# Reading a minibinder's interface with cellulose synthase

The target was a cellulose synthase from Comamonadaceae, possibly a single domain of the protein. Its binding site combined a helix near the N terminus with a patch of strands and neighbouring loops.

Target sequence: MSDVNSGHPTDVSEHLARQQCARQWRHFLHALAAEFATALSPADLRILSRRIGLRFATELPLPPQPTLDGVQAAMSRQWQDLDWGWVNLVQHADHVEIVHACSPLTAAFGAAASDWATGFLEGVYQQWFDQQGAPGLTVSQTQAADSWGSVSFRLGR

Starting minibinder, 76 residues: GREEVEKVAKEIEELEAELKEAIEESEKLSEEEKRKLKRFVISAEYGRWRGRRRGDLFSLRLVKDKLEEEIARVRS

Folding the sequences together gives this model.
Amino acid sequence: MSDVNSGHPTDVSEHLARQQCARQWRHFLHALAAEFATALSPADLRILSRRIGLRFATELPLPPQPTLDGVQAAMSRQWQDLDWGWVNLVQHADHVEIVHACSPLTAAFGAAASDWATGFLEGVYQQWFDQQGAPGLTVSQTQAADSWGSVSFRLGR
Amino acid sequence: GREEVEKVAKEIEELEAELKEAIEESEKLSEEEKRKLKRFVISAEYGRWRGRRRGDLFSLRLVKDKLEEEIARVRS
């Protein structure tokens, strides 16, 4: 009898990430992502991920909201329902900052996939903002995913 | 129990506010460090919401411990 798990893990982000992808799927998705990485370039994988995000947001549309706070709340409700974290939107002078907290992408696909897999979120946010009537504005990633699975984008020209 | 979950969740909420204040008041943190800490707070707030909803006291205590650690570091 040997129980080396004596209390608090030293990395809360690792604990929370472990909870964000069911054990039933985790190893399969990791293997799937690794196999894709041998067959396609990271740039191609990011493009595919972004298209998946556009399709996702088309199938789970966001009703028009009168305010940025309303958009944030509507987006966050969808993410919360899916256990995909949530989002904070901050208006700046010439762009909107998008902070997606606690995405499960790294837990599901592995750390090596993070750079291309976040294209999915970029596509989701692009489509949702297009649905809000933001013509000519583009969503692009501004910060890599951190150990909590949090990743930043901007909506701007 | 449920009472302890709610107690710890409330404590976390108070620590979130305390860290936000410490970030704003800090003269030693760079803007980049402030930005990283603000992203951490958003993640911690999510961890509190999820832990509270699931009744997951262990996860809540981990979030609490990390917030206390970060507050101490910012103020050191």
């Amino acid at each position: 009898m040997s129980d080396v798990n004596s209390g608090h893990p030293t990395d809360v982000s690792e604990h929370l990430a472990r909870q964000q992808c069911a054990r039933q799927w985790r190893h399969f998705l990791h293997a799937l992502a690794a196999e894709f990485a041998t067959a396609l370039s990271p740039a191609d994988l990011r493009i595919l991920s972004r298209r998946i995000g556009l399709r996702f947001a088309t199938e789970l549309p966001l009703p028009p909201q009168p305010t940025l706070d309303g958009v944030q709340a509507a987006m966050s409700r969808q993410w919360q329902d899916l256990d995909w974290g949530w989002v904070n939107l901050v208006q700046h002078a010439d762009h909107v900052e998008i902070v997606h907290a606690c995405s499960p992408l790294t837990a599901a696909f592995g750390a090596a996939a993070s750079d291309w897999a976040t294209g999915f979120l970029e596509g989701v946010y692009q489509q949702w903002f297009d649905q809000q009537g933001a013509p000519g504005l583009t969503v692009s990633q501004t910060q890599a995913a951190d150990s909590w699975g949090s990743v930043s984008f901007r909506l701007g020209r | 129990g449920r009472e302890e979950v709610e107690k710890v969740a409330k404590e976390i909420e108070e620590l979130e506010a305390e860290l936000k204040e410490a970030i704003e008041e800090s003269e030693k943190l760079s803007e980049e460090e402030k930005r990283k800490l603000k992203r951490f707070v958003i993640s911690a707030e999510y961890g509190r919401w999820r832990g509270r909803r699931r009744g997951d006291l262990f996860s809540l205590r981990l979030v609490k411990d990390k917030l206390e650690e970060e507050i101490a570091r910012v103020r050191s």

All structures and binding effects described here were computed, and none was measured. The binder's second helix lay across the target's strands and loops, while its third met the target's N-terminal helix. Each step mutated the incumbent, the best binder design so far.

## The strand face and its flank

Step 1 put methionine in place of both Ile42 and Tyr46, which was predicted to destabilize the complex greatly. Ile42 had rested on the target's Asn88, Val99 and Ala101. Tyr46 had covered target Gly85, Trp86 and Cys102 and hydrogen-bonded to the Gly85 backbone. The variant could not be placed reliably. Flexible methionines may have fitted less well, though neither could be blamed separately.

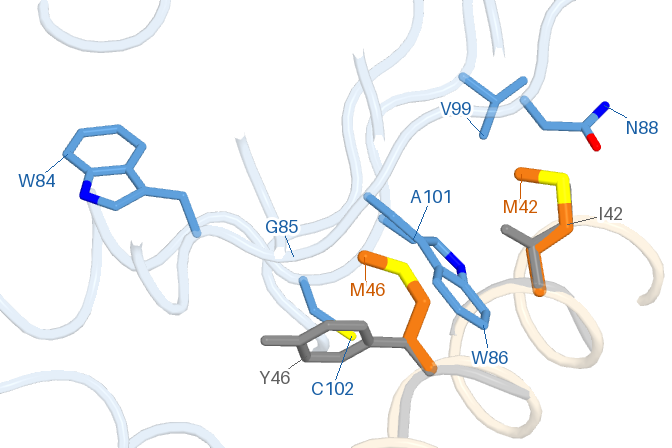
Methionines in place of Ile42 and Tyr46, overlaid on the earlier pose near target Trp86 and Val99, with old side chains gray, new ones orange and target residues blue. The close-ups each come from a single predicted structure, whose polar contacts are dashed; the text follows the consensus of the predictions, so the two can differ.

In step 2, with alanine in place of Glu45, the complex was expected to be far less stable. Glu45 had lain against target Trp86, and without it no convincing binding arrangement emerged. Alanine was perhaps too short to preserve that contact.

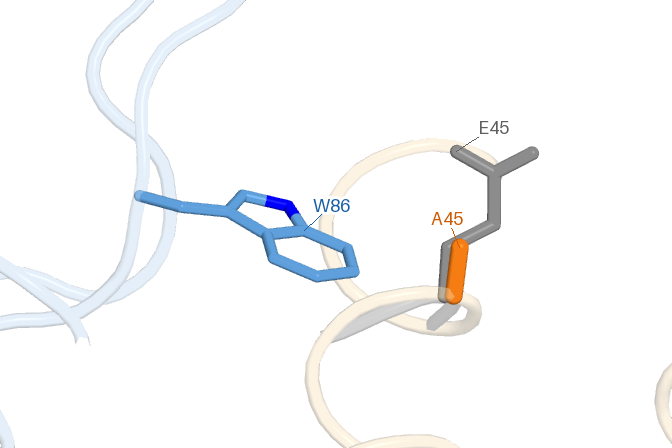
Alanine in place of Glu45, overlaid on the earlier pose beside target Trp86.

Step 3, isoleucine in place of Arg39 and tryptophan in place of Ser59, was probably neutral for predicted binding, and the incumbent stayed. Position 39 still touched target Val99. Position 59 exchanged hydrogen bonds to target His15 and Gln19 for packing against Val12, Leu16 and Trp148, while binder Ile42 lost touch with target Ala101. Gains and losses may have cancelled.

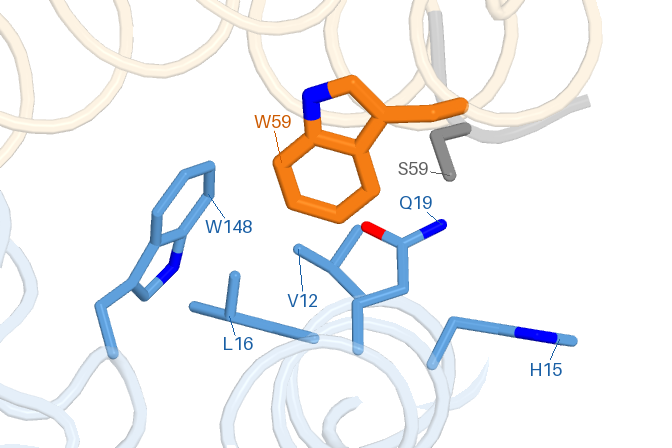
Tryptophan in place of Ser59, with target Val12, His15, Leu16, Gln19 and Trp148.

In step 4, phenylalanine in place of Glu45 was computed to be highly unfavorable for binding. An aromatic ring might seem a natural partner for target Trp86, but no dependable complex resulted. Since both small and large nonpolar replacements had failed, glutamate's charge or polarity may have mattered alongside its reach.

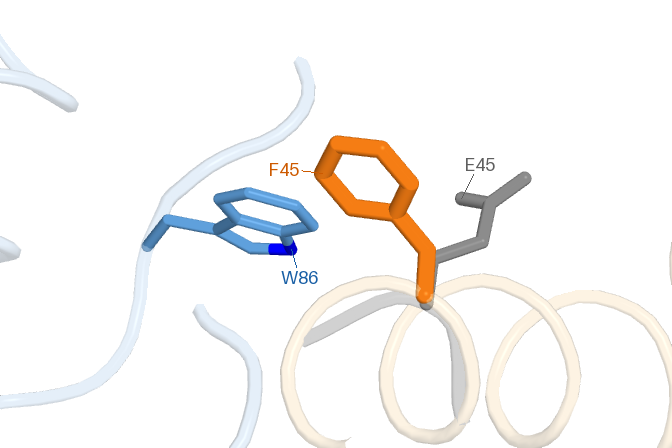
Phenylalanine in place of Glu45, overlaid on the earlier pose beside target Trp86.

## Around the target's His15 and Trp86

The step 5 variant, with serine in place of Leu62, showed sharply reduced predicted binding. Leu62 had sat against target Val12 and His15. The new pose was uncertain, but a small polar side chain would plausibly cover that surface poorly.

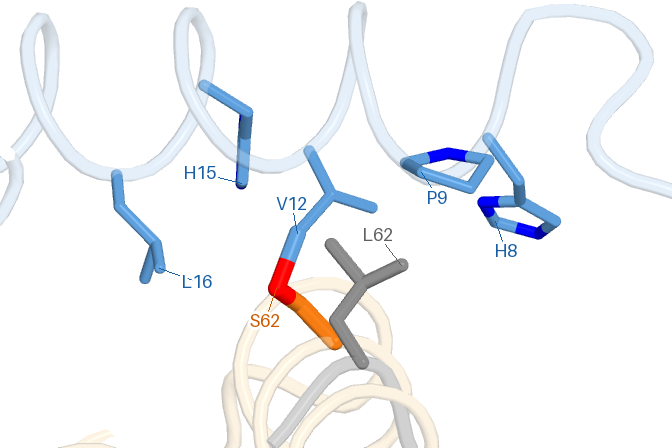
Serine in place of Leu62, near target Val12, His15 and Leu16.

Step 6 tried phenylalanine in place of Trp49 and glutamate in place of Phe58; modelled binding dropped steeply. Trp49 had contacted target Gln80 and Trp86, and Phe58 had contacted target His15. With both aromatics changed and no trustworthy pose, the cause remained open.

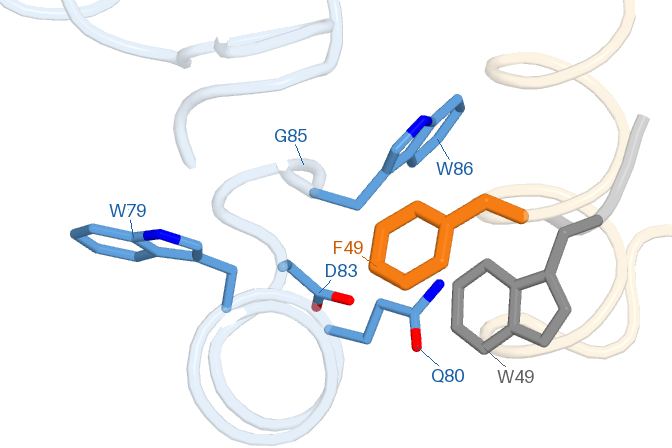
Phenylalanine in place of Trp49, near target Gln80 and Trp86.

Step 7, phenylalanine in place of Leu62, greatly destabilized the predicted complex and left its geometry unresolved. Phenylalanine is hydrophobic but bulkier and flatter than leucine. Together with the serine result, this suggested that the surface at target Val12 and His15 required a particular size and shape.

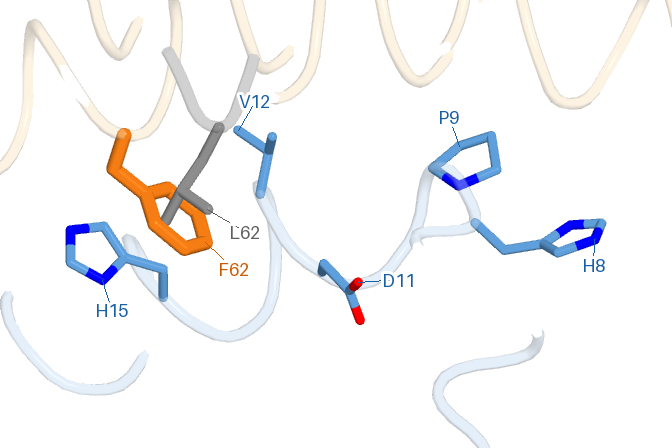
Phenylalanine in place of Leu62, near target Pro9, Val12 and His15.

With methionine in place of Trp49 in step 8, the complex was expected to be much less stable. No reliable contacts could be read. A slender chain probably could not replace the broad indole ring against target Gln80 and Trp86.

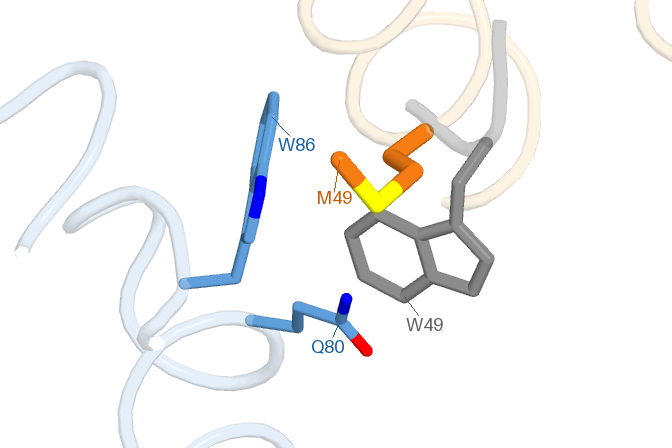
Methionine in place of Trp49, with target Gln80 and Trp86.

Step 9, threonine in place of Ile42 and aspartate in place of Lys66, gave what was predicted to be a far worse binder, with no settled position on the target. Threonine brought a hydroxyl to the position facing target Val99 and Ala101, while aspartate shortened the side chain that had touched target Val12 and reversed its charge. Either could have done the damage.

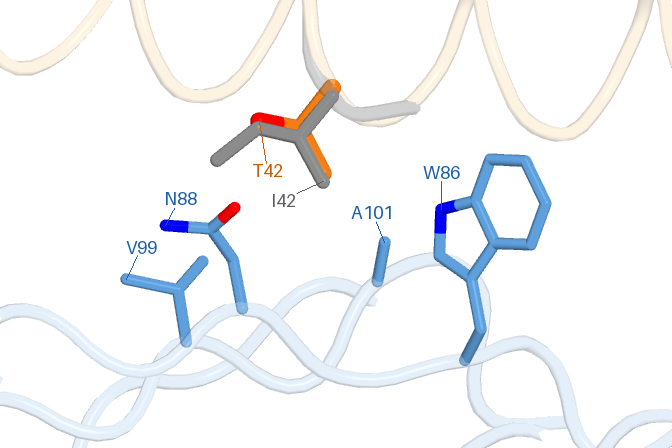
Threonine in place of Ile42, overlaid on the earlier pose with target Trp86, Asn88, Val99 and Ala101.

In step 10, lysine in place of Trp49 with glutamate in place of Phe58 was strongly unfavorable for modelled binding, and the pose was again doubtful. The rings facing target Trp86 and His15 were both gone. Step 8 made the loss of Trp49 a reasonable suspect, although this pair could not establish it.

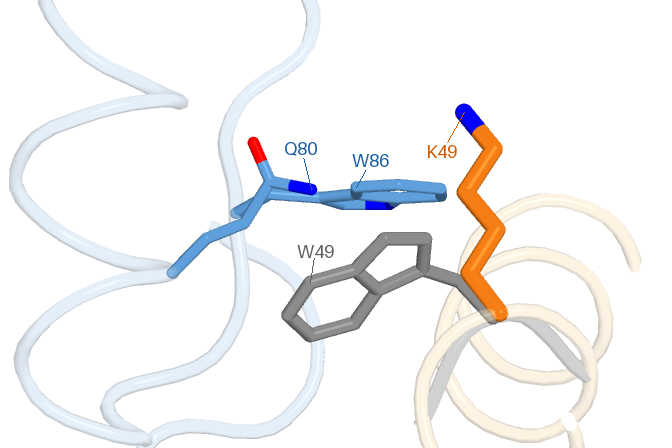
Lysine in place of Trp49, overlaid on the earlier pose with target Gln80 and Trp86.

The step 11 variant, with only glutamate in place of Phe58, showed improved predicted binding and became the incumbent. Glu58 still leaned on target His15, which gained a hydrogen bond from binder Asp56. However, binder Ser59 lost its hydrogen bonds to target His15 and Gln19, and binder Ile42 left target Ala101. An acidic neighbour may have suited the histidine, but the contacts did not clearly explain the gain. The result pointed to the Trp49 mutations as the problem in steps 6 and 10.

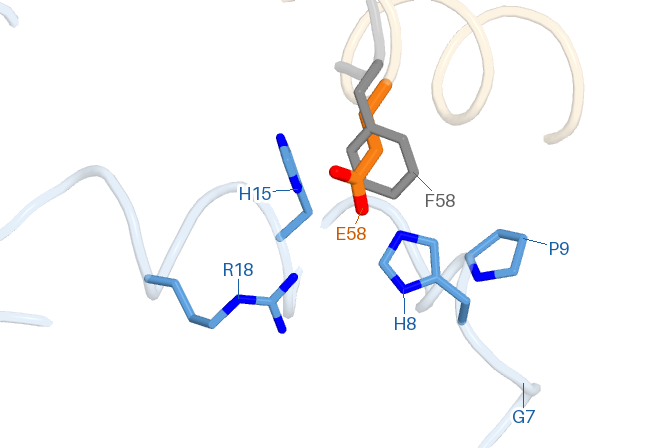
Glutamate in place of Phe58, near target His8, His15 and Arg18.

## Along the binder's second helix

Step 12 tried aspartate in place of Glu32 and leucine in place of Ile42; modelled binding rose, and both joined Glu58 in the incumbent. Position 32 had no lasting target contact before or after. Leu42 kept the backbone hydrogen bond to target Trp86 and the contacts with Asn88 and Val99, and added packing against Trp86 and Ala101. Binder Arg39 gained a salt bridge to target Asp146, a contact with Ser150 and a hydrogen bond to Ser152. Leucine, which branches farther from the backbone than isoleucine, may have seated the helix better, but neither mutation was tested alone.

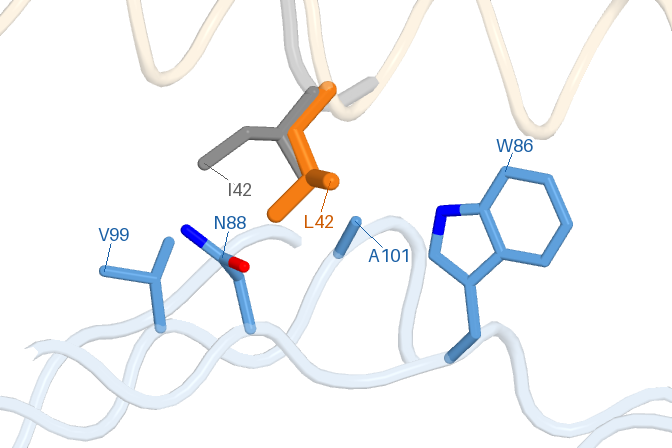
Leucine in place of Ile42, with target Trp86, Asn88, Val99 and Ala101.

Step 13, phenylalanine in place of Trp49, severely destabilized the predicted complex, leaving no credible pose. Even on this incumbent, a smaller aromatic ring apparently could not do tryptophan's job against target Gln80 and Trp86.

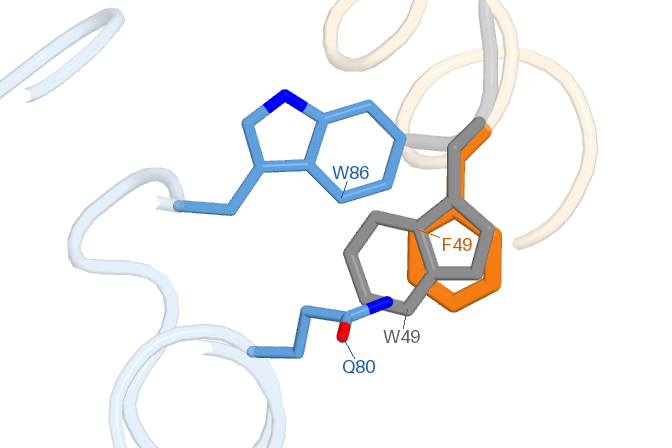
Phenylalanine in place of Trp49, overlaid on the earlier pose with target Gln80 and Trp86.

With leucine in place of Gly47 in step 14, the complex was expected to be more stable, and the mutation was kept. Glycine had made no persistent contact, whereas leucine reached target Leu16, Cys102 and Trp148. It probably filled a vacant hydrophobic space, and may also have steadied the helix. Nearby, binder Tyr46 reached target Gln20, and binder Arg50 traded its hydrogen bond to the target's Gln19 backbone for bonds to Gln20 and the Leu16 backbone. Binder Leu62 lost contact with target His15.

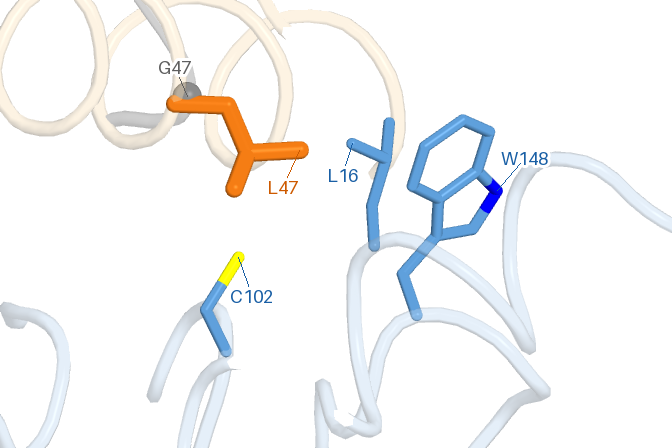
Leucine in place of Gly47, with target Leu16, Cys102 and Trp148.

Step 15, asparagine in place of Arg54, was probably a neutral change by prediction and was not retained. Arg54, originally paired with target Asp83, by then hydrogen-bonded to the target's Gln19 backbone; asparagine made no regular contact. Binder Tyr46 also lost target Gln20, and binder Arg50 lost its bonds to target Gln19 and the Leu16 backbone. These interactions perhaps added little, since water competes for exposed polar groups.

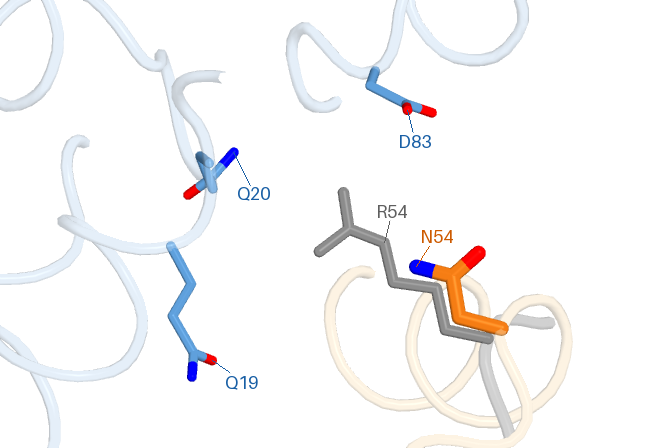
Asparagine in place of Arg54, with target Gln19, Gln20 and Asp83.

In step 16, valine in place of Leu42 with arginine in place of Tyr46 was predicted to be very unfavorable for binding, and the binder's placement became uncertain. Valine offered less reach toward target Trp86 and Ala101, while arginine substituted a flexible, charged chain for the ring over target Gly85 and Cys102. Their effects could not be separated.

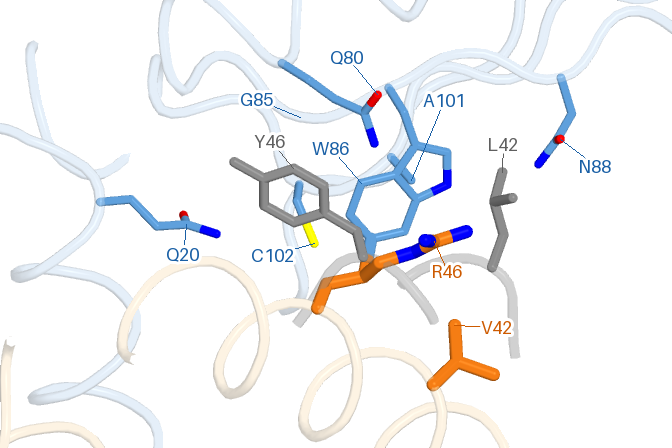
Valine in place of Leu42 and arginine in place of Tyr46, overlaid on the earlier pose near target Gly85, Trp86, Ala101 and Cys102.

## The interface as a whole

The best design was the incumbent from step 14, carrying Asp32, Leu42, Leu47 and Glu58. It was predicted to bind far better than the starting design.

Final sequence: GREEVEKVAKEIEELEAELKEAIEESEKLSEDEKRKLKRFVLSAEYLRWRGRRRGDLESLRLVKDKLEEEIARVRS

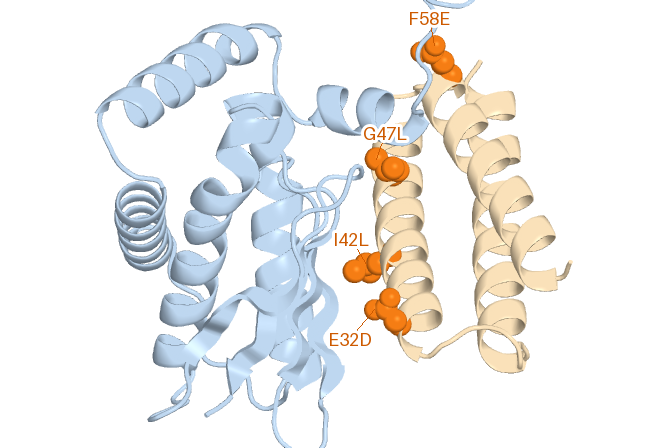
The final complex, with the target pale blue, the binder pale orange and side chains that differ from the start as orange spheres.

The predictions favored a binder with a closely fitted hydrophobic face: leucine at 42 on the target's strands, tyrosine at 46 and tryptophan at 49 around target Trp86, leucine at 47 reaching target Leu16 and Trp148, and leucine at 62 against target Val12. The evidence for positions 42 and 46 came only from paired mutations. Around this face, the predictions favored glutamate at 45 and 58, while positions 39, 54 and 59 tolerated the replacements tried. Binder Phe40 and Ser43 against target Trp148, and binder Arg53 paired with target Asp83, persisted but were never tested.

The changes to avoid, by the same predictions, were a smaller side chain at 49, a nonpolar one at 45, serine or phenylalanine at 62, and the paired mutations that put methionine, threonine or valine at 42 while replacing Tyr46 or Lys66.